# Designing an antibody Fv against a RelE/ParE family toxin

The target was a type II toxin-antitoxin system RelE/ParE family toxin from Thalassospira.

Target sequence: MVIWSDHALSQLGQIHRYISETAPHYARHVSDTIADKSETLADFSARGRIVPEIGNPQIREIAVFSWRLIYQTDSGQTVIIAILHQRQSFTLPPTDND

Starting Fv, with each chain numbered sequentially: VH: EVQLVQSGPELKKPGASVKVSCKASGYSILLRAMNWVRQAPGQGLEWMGWIDTLSGKATYADDFKGRFVFSLDTSVSTAYLQISSLKAEDTAVYYCERTPPRGNWGQGTLVTVSS VL: DIQVTQSPSSLSASVGDRVTITCITSTDNGGKANWYQQKPGKVPKLLISGVSSLEPGVPSRFSGSGSGTDFTLTISSLQPEDVATYYCLQSVGDIATFGQGTKVEIK

The predicted pose of the binder on its target:
Amino acid sequence: MVIWSDHALSQLGQIHRYISETAPHYARHVSDTIADKSETLADFSARGRIVPEIGNPQIREIAVFSWRLIYQTDSGQTVIIAILHQRQSFTLPPTDND
Amino acid sequence: EVQLVQSGPELKKPGASVKVSCKASGYSILLRAMNWVRQAPGQGLEWMGWIDTLSGKATYADDFKGRFVFSLDTSVSTAYLQISSLKAEDTAVYYCERTPPRGNWGQGTLVTVSS
Amino acid sequence: DIQVTQSPSSLSASVGDRVTITCITSTDNGGKANWYQQKPGKVPKLLISGVSSLEPGVPSRFSGSGSGTDFTLTISSLQPEDVATYYCLQSVGDIATFGQGTKVEIK
Repeated sequence: MVIWSDHALSQLGQIHRYISETAPHYARHVSDTIADKSETLADFSARGRIVPEIGNPQIREIAVFSWRLIYQTDSGQTVIIAILHQRQSFTLPPTDND
Repeated sequence: EVQLVQSGPELKKPGASVKVSCKASGYSILLRAMNWVRQAPGQGLEWMGWIDTLSGKATYADDFKGRFVFSLDTSVSTAYLQISSLKAEDTAVYYCERTPPRGNWGQGTLVTVSS
Repeated sequence: DIQVTQSPSSLSASVGDRVTITCITSTDNGGKANWYQQKPGKVPKLLISGVSSLEPGVPSRFSGSGSGTDFTLTISSLQPEDVATYYCLQSVGDIATFGQGTKVEIK
């Protein structure tokens, strides 16, 4: 099962709003594709590369269009923790409960 | 597991209104757009339109512009179809569908309009 | 307004037969054709998205192909459990249209 953090959902909304300014139909296509690719990580969580900024084998990424879909695996659970443009550096997002 | 659970069957008189709900579970409703599809008794599928669950903006097929309204309440993970000024020809099963790929269908809501 | 013509409207074939259903649109849709199966009394089920991408759990005897305005669903070896009505969904931009359906039966 793949879970999306509130932070990652907010970033998805920001990406969708950014693209929607010029291409609303394409914006939904991009966000749907990101969501679809995230679902494949339930079965294939090790397919992404280790995030080089972090170096932790449990924090990995796959590319979707020009975006980095960053996820964490722990005890058979996959959590989408961030979505960044391919030119952005990743830092760990704040958690609501920590 | 992804599930779309729709509200129960409705029996209405012509001129009334109905609101069909579609509650999403197993994923955030923000992640996928939602289609609405109609099937009149003994007929094929009709694509009614879709709602962008990130913007709340709805798009309708030509035959469904006017009396049909899609809406969204993300706080309860629910999409809605409202039909106003019901006519006998609105009698059908109404489905919500999470957009492909890996799409899912609600179980359908029968709306019966009879005098 | 997209016009979608699906053919044949019905067919009857033997177990093991190759079955081909076609779907033609009035407008080039950029390769956006989905195929659905609806068994009697059941909700529709997505078989193929994006012209040719098989959905999880769908048997490999189902395949999709096509481009431009012409799209095809193929069942390579018809099985008894494939008795259903099949629909294509064609989309252009924000708008989509179902074909009228093809009822498939076993002889």

The structures and outcomes described here came from computational prediction, and no binding was measured.

## Trial 1: L:D94Y

The swap replaced L:D94, a CDR-L3 aspartate that lay against target H25 (H: and L: mark the binder's heavy and light chains, and target residues have no prefix). With tyrosine there, the Fv was predicted to bind more tightly, and this variant became the current lead.

L:Y94 also rested on H25, while H:W50 now packed against that histidine and H:T59 hydrogen-bonded to it. The broad aromatic ring probably helped both chains close around H25.

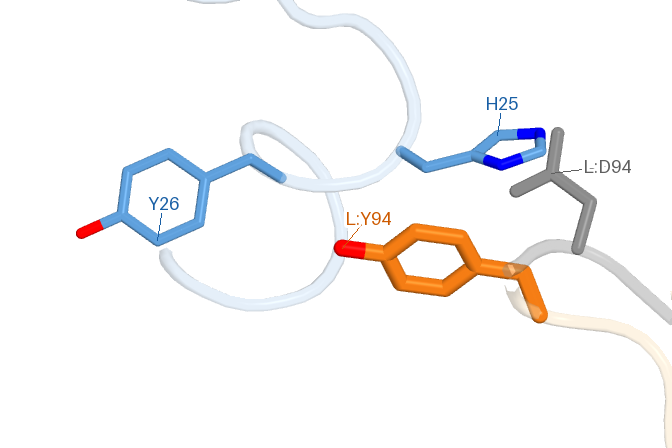
L:D94Y is shown beside target H25 and Y26, with the old side chain gray, the new one orange and target residues blue. Dashes in these pictures mark polar contacts in a single prediction; some don't hold up in repeat predictions, and the text doesn't count them.

## Trial 2: H:L31D

H:L31, in CDR-H1, nestled against target W4, L9 and A35, and its backbone hydrogen-bonded to R28. Aspartate was predicted to be strongly deleterious and was discarded.

The variant had no reliable binding pose. Burying a carboxylate among nonpolar side chains costs it its water, which likely made it a poor substitute for leucine.

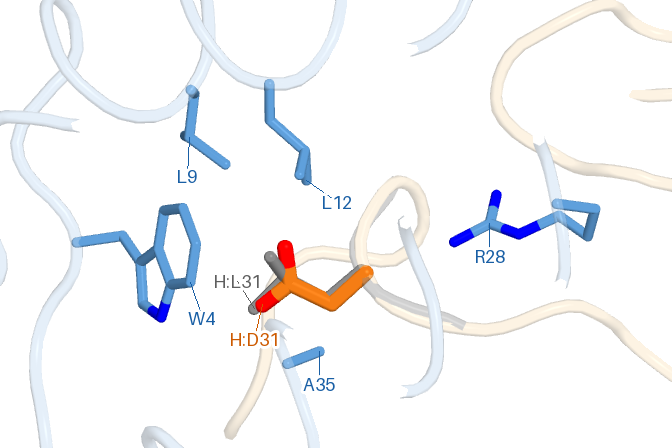
H:L31D, laid onto the earlier design's pose, is shown with target W4, L9, L12, R28 and A35.

## Trial 3: L:Y94T

Threonine replaced the tyrosine that sat on target H25. The variant was predicted to bind more weakly, so L:Y94 stayed.

L:T94 still touched H25, but H:W50 and H:T59 lost their contacts with it, and H:T99 lost a hydrogen bond to target D32. Aspartate, threonine and tyrosine all reached H25, so the advantage of the large ring seemed to lie in supporting neighboring contacts.

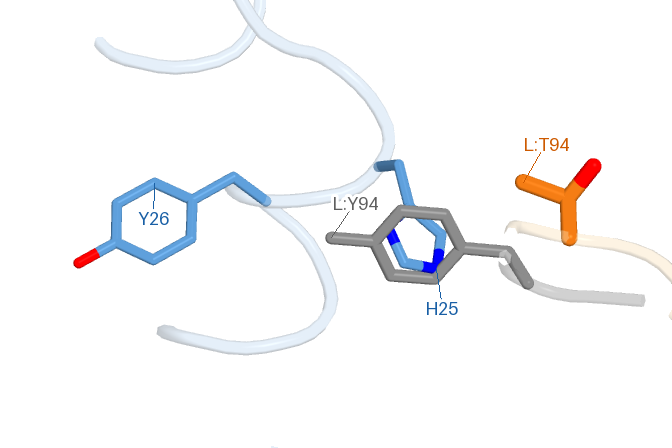
L:Y94T is shown with target H25 and Y26.

## Trial 4: H:L31V + H:D52E + H:S55G + L:Y94N

H:L31 covered the target's W4, L9 and A35 patch, and L:Y94 lay on H25. In CDR-H2, H:D52 hydrogen-bonded to H16 and formed a salt bridge with R28, while H:S55 only grazed H16. The combination was predicted to bind far worse and was dropped.

No dependable pose emerged. Valine shortened a nonpolar side chain, glutamate lengthened a charged one, glycine added flexibility and asparagine removed a ring, but their effects could not be separated.

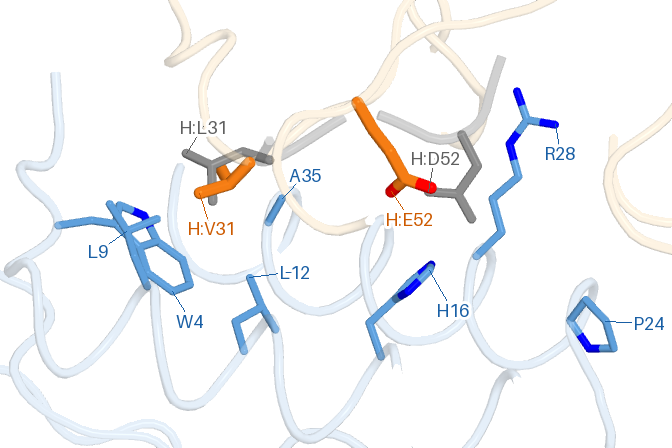
H:L31V and H:D52E are shown with target W4, L9, L12, H16, P24, R28 and A35.

## Trial 5: H:L31R

Arginine took the place of the leucine on target W4, L9 and A35. Much weaker binding was predicted, and the current lead was unchanged.

The Fv could not be placed on the target with confidence. Positive charge had fared as poorly as negative charge, suggesting that this patch needed a nonpolar partner.

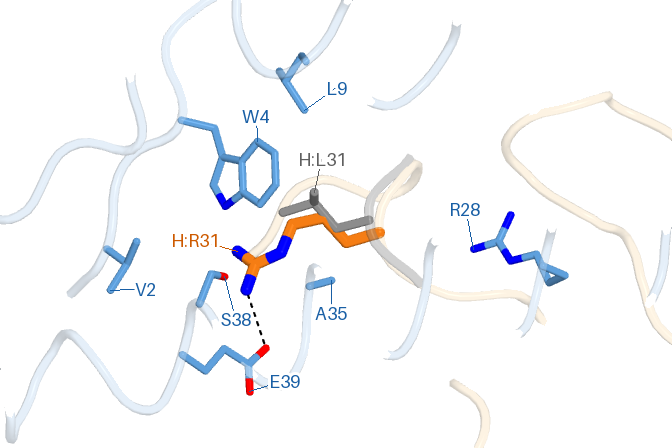
H:L31R is shown with target V2, W4, L9, R28, A35, S38 and E39.

## Trial 6: H:P101N

H:P101, in CDR-H3, leaned on target D36. Asparagine was predicted to be about neutral and was not carried forward.

H:N101 made no consistent target contact. H:A33 lost its contacts with R28 and D32, and H:T59 its hydrogen bond to H25. Meanwhile H:R32 gained packing on A35, and L:Y94 reached R28 and hydrogen-bonded to D32. These gains and losses may have offset each other.

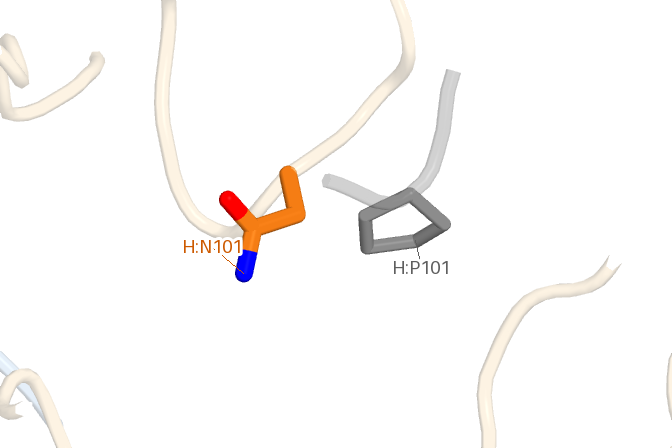
H:P101N is shown with the old binder laid onto the new pose and no target residue near enough to draw.

## Trial 7: H:L30E + H:S55D + H:R102H + L:Y94D

H:L30 hydrogen-bonded through its backbone to target R28, H:S55 brushed H16, and L:Y94 rested on H25. H:R102, in CDR-H3, formed salt bridges with D36 and E39. Together the swaps were predicted to weaken binding greatly, and none was kept.

H:E30 only skimmed L9 and R28, H:D55 packed on H16, and L:D94 stayed on H25. H:H102 offered a hydrogen bond to E39 in place of the salt bridges. H:A33 lost R28 and D32, and H:W50 lost H25. Reversing trial 1 and removing positive charge near the target's acids plausibly both contributed.

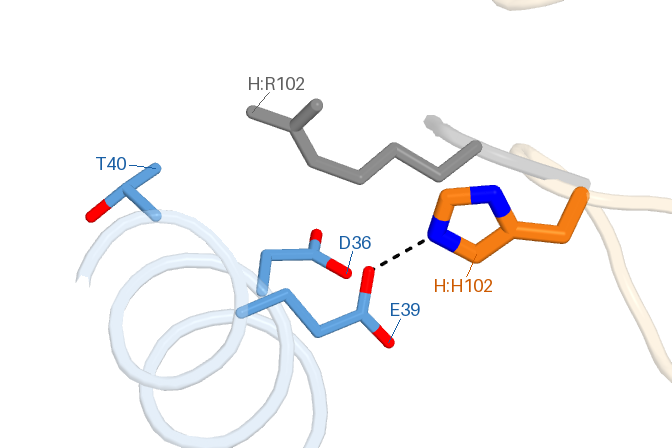
H:R102H is shown with target D36, E39 and T40.

## Trial 8: H:G26S + H:S28N

In CDR-H1, H:G26 lay just within reach of target M1, and H:S28 packed against L9. This pair was predicted to be beneficial, and both swaps entered the current lead.

H:S26 remained marginal to M1, H:N28 only brushed L9, and H:R102 lost its salt bridge to E39. The contacts did not explain the gain, and neither swap was tested alone.

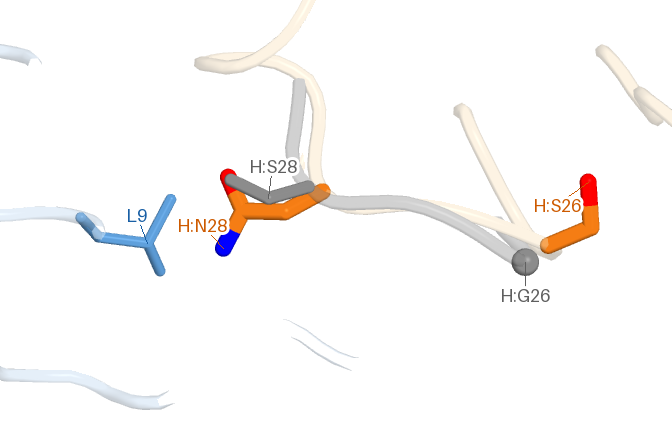
H:S28N and H:G26S are shown with target L9.

## Trial 9: H:D52S

H:D52 packed against target H16 and R28, with a hydrogen bond to the first and a salt bridge to the second. The serine variant was predicted to bind far more weakly, so aspartate was retained.

No trustworthy pose was found. Serine can hydrogen-bond but is shorter and uncharged, which suggested that the carboxylate linking H16 and R28 was an anchor.

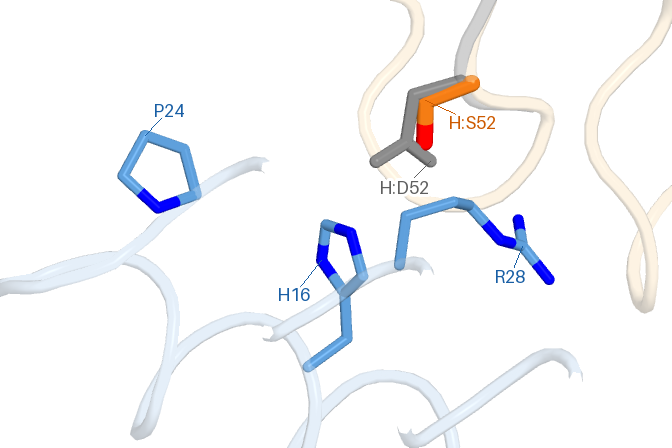
H:D52S, laid onto the earlier design's pose, is shown with target H16, P24 and R28.

## Trial 10: H:L31I

The leucine against target W4, L9 and A35 was exchanged for its isomer. Isoleucine was predicted to bind worse, and leucine remained.

H:I31 kept W4, A35 and the backbone hydrogen bond to R28, but lost L9. Being nonpolar, it preserved a pose where charged residues had not. Its branch sits closer to the backbone, however, and that shape probably fitted the patch less fully.

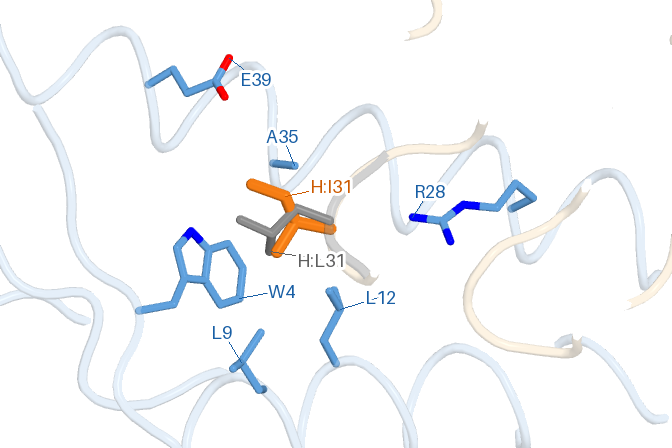
H:L31I is shown with target W4, L9, L12, R28, A35 and E39.

## Trial 11: H:R98H

H:R98, at the base of CDR-H3, formed a salt bridge with target E39. Histidine was predicted to be highly deleterious and was set aside.

H:H98 had no lasting target contact. H:R102 shifted its salt bridge from D36 to E39, H:R32 traded packing on D32 for a salt bridge with D36, and H:W50 lost H25, although L:Y94 gained a hydrogen bond to the H25 backbone. Histidine, shorter and mostly uncharged, apparently could not replace arginine, even with the neighbors rearranging.

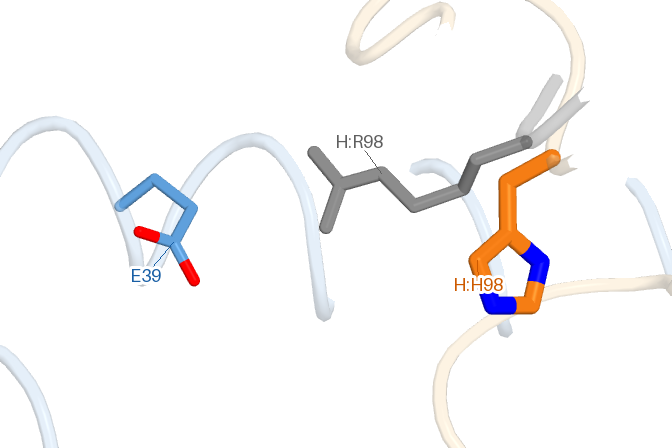
H:R98H is shown with target E39.

## Trial 12: H:L30V + H:L54F + H:T59D + L:A96S

The H:L30 backbone bonded to target R28, and H:L54, in CDR-H2, packed on L12, H16 and R28. H:T59 by now only grazed H25, and L:A96 had no regular target contact. The variant was predicted to bind better and became the current lead, with all four swaps.

H:F54 spread over L12, G13, H16 and S31, giving up R28. H:D59 hydrogen-bonded to H25, H:V30 preserved the backbone bond, L:S96 stayed clear of the target, and H:R32 lost packing on D32. Glycine leaves room on a helix surface, so the ring lying over G13 may have helped, as may the bond to H25. Neither change was isolated.

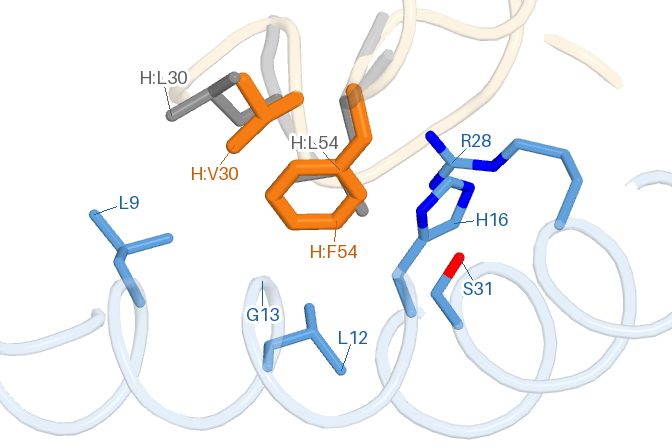
H:L54F and H:L30V are shown with target L9, L12, G13, H16, R28 and S31.

## Trial 13: H:L31I + H:R32P

H:L31 sat on target W4, L9 and A35, while its neighbor H:R32 packed on A35 and formed a salt bridge with E39. Predicted binding became much weaker, leaving the current lead in place.

The pose was too uncertain to read contacts from. Isoleucine alone had done less harm in an earlier lead, so proline probably added to the loss by removing a charge and constraining the CDR-H1 backbone.

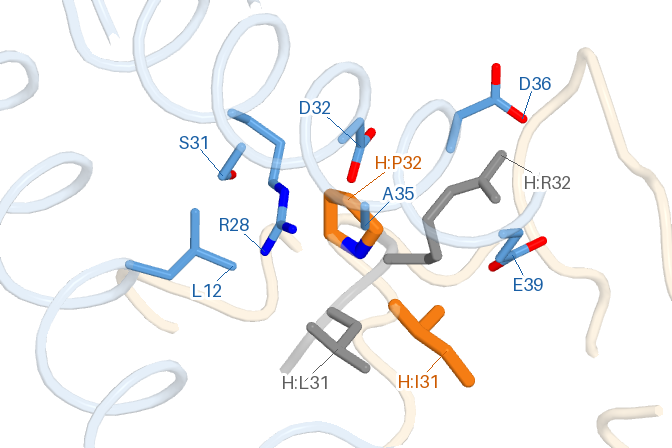
H:R32P and H:L31I, laid onto the earlier design's pose, are shown with target L12, R28, S31, D32, A35, D36 and E39.

## Trial 14: H:L31Y + H:R32L + H:R98V + H:P101R

H:L31 filled the target's nonpolar patch, H:R32 and H:R98 paired with E39, and H:P101 touched D36. This set was predicted to bind much worse and was not adopted.

It gave no credible pose. Tyrosine may have crowded the patch, and the new arginine may not have made up for those removed near E39, but no single swap could be blamed.

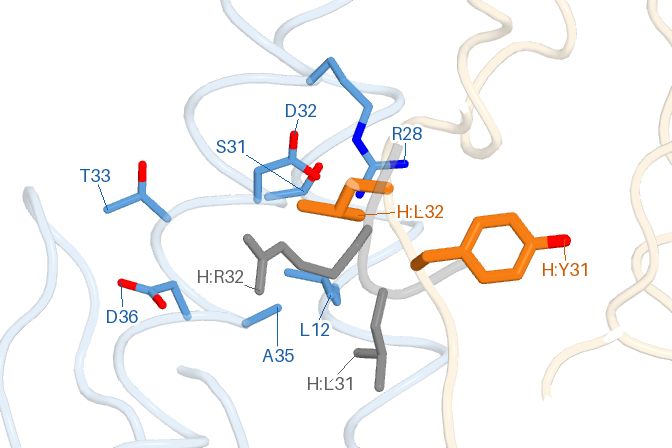
H:L31Y and H:R32L, laid onto the earlier design's pose, are shown with target L12, R28, S31, D32, T33, A35 and D36.

## Trial 15: H:L31P + H:D52S + H:R98V + L:Y94R

These swaps replaced the leucine on target W4, L9 and A35, the aspartate between H16 and R28, the arginine paired with E39 and the tyrosine on H25. The predicted effect was severely deleterious, and the current lead stood.

The binding pose was unresolved. H:D52S alone had caused a large predicted loss and could have sufficed here, though every position changed had proved sensitive by itself.

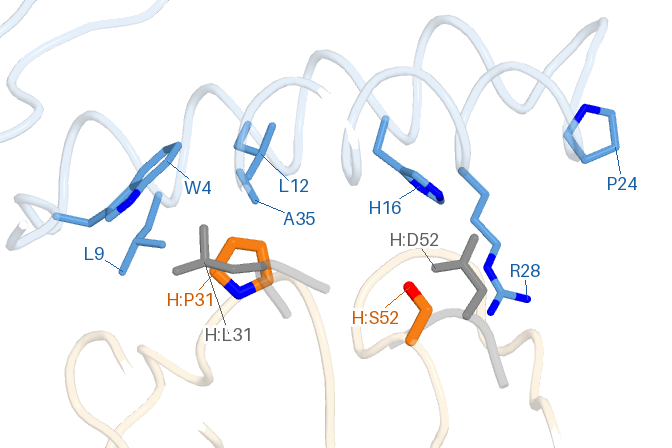
H:L31P and H:D52S are shown with target W4, L9, L12, H16, P24, R28 and A35.

## The final design

The best design came from trial 12 and carried H:G26S + H:S28N + H:L30V + H:L54F + H:T59D + L:D94Y + L:A96S. It was predicted to bind far more tightly than the starting Fv, with a confidently modelled interface.

Final Fv: VH: EVQLVQSGPELKKPGASVKVSCKASSYNIVLRAMNWVRQAPGQGLEWMGWIDTFSGKADYADDFKGRFVFSLDTSVSTAYLQISSLKAEDTAVYYCERTPPRGNWGQGTLVTVSS VL: DIQVTQSPSSLSASVGDRVTITCITSTDNGGKANWYQQKPGKVPKLLISGVSSLEPGVPSRFSGSGSGTDFTLTISSLQPEDVATYYCLQSVGYISTFGQGTKVEIK

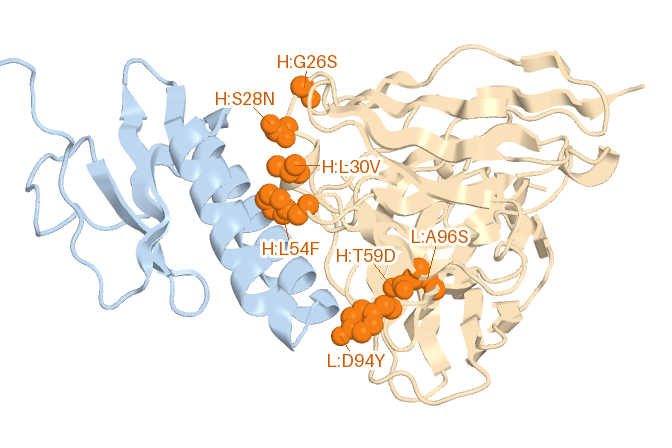
The final complex is shown with the target pale blue, the binder pale orange and side chains that differ from the start as orange spheres.

## What this target wants from a binder

On this mostly helical site, the predictions favored leucine at H:31 against target W4, L9 and A35, and aspartate at H:52 between H16 and R28. R28 was also held by H:T53 and the CDR-H1 backbone. Near the acidic D36 and E39, they favored arginine, most clearly at H:98, with H:R32 and H:R102 also pairing with E39.

At target H25, they preferred tyrosine at L:94, supported by H:W50. H:F54 over L12 and G13 and H:D59 beside H25 belonged to the best design, but were tested only in combination.

The predictions argued against charge or even isoleucine at H:31, serine at H:52, histidine at H:98, and aspartate or threonine at L:94. Every variant that removed an arginine facing E39 was predicted to bind far worse.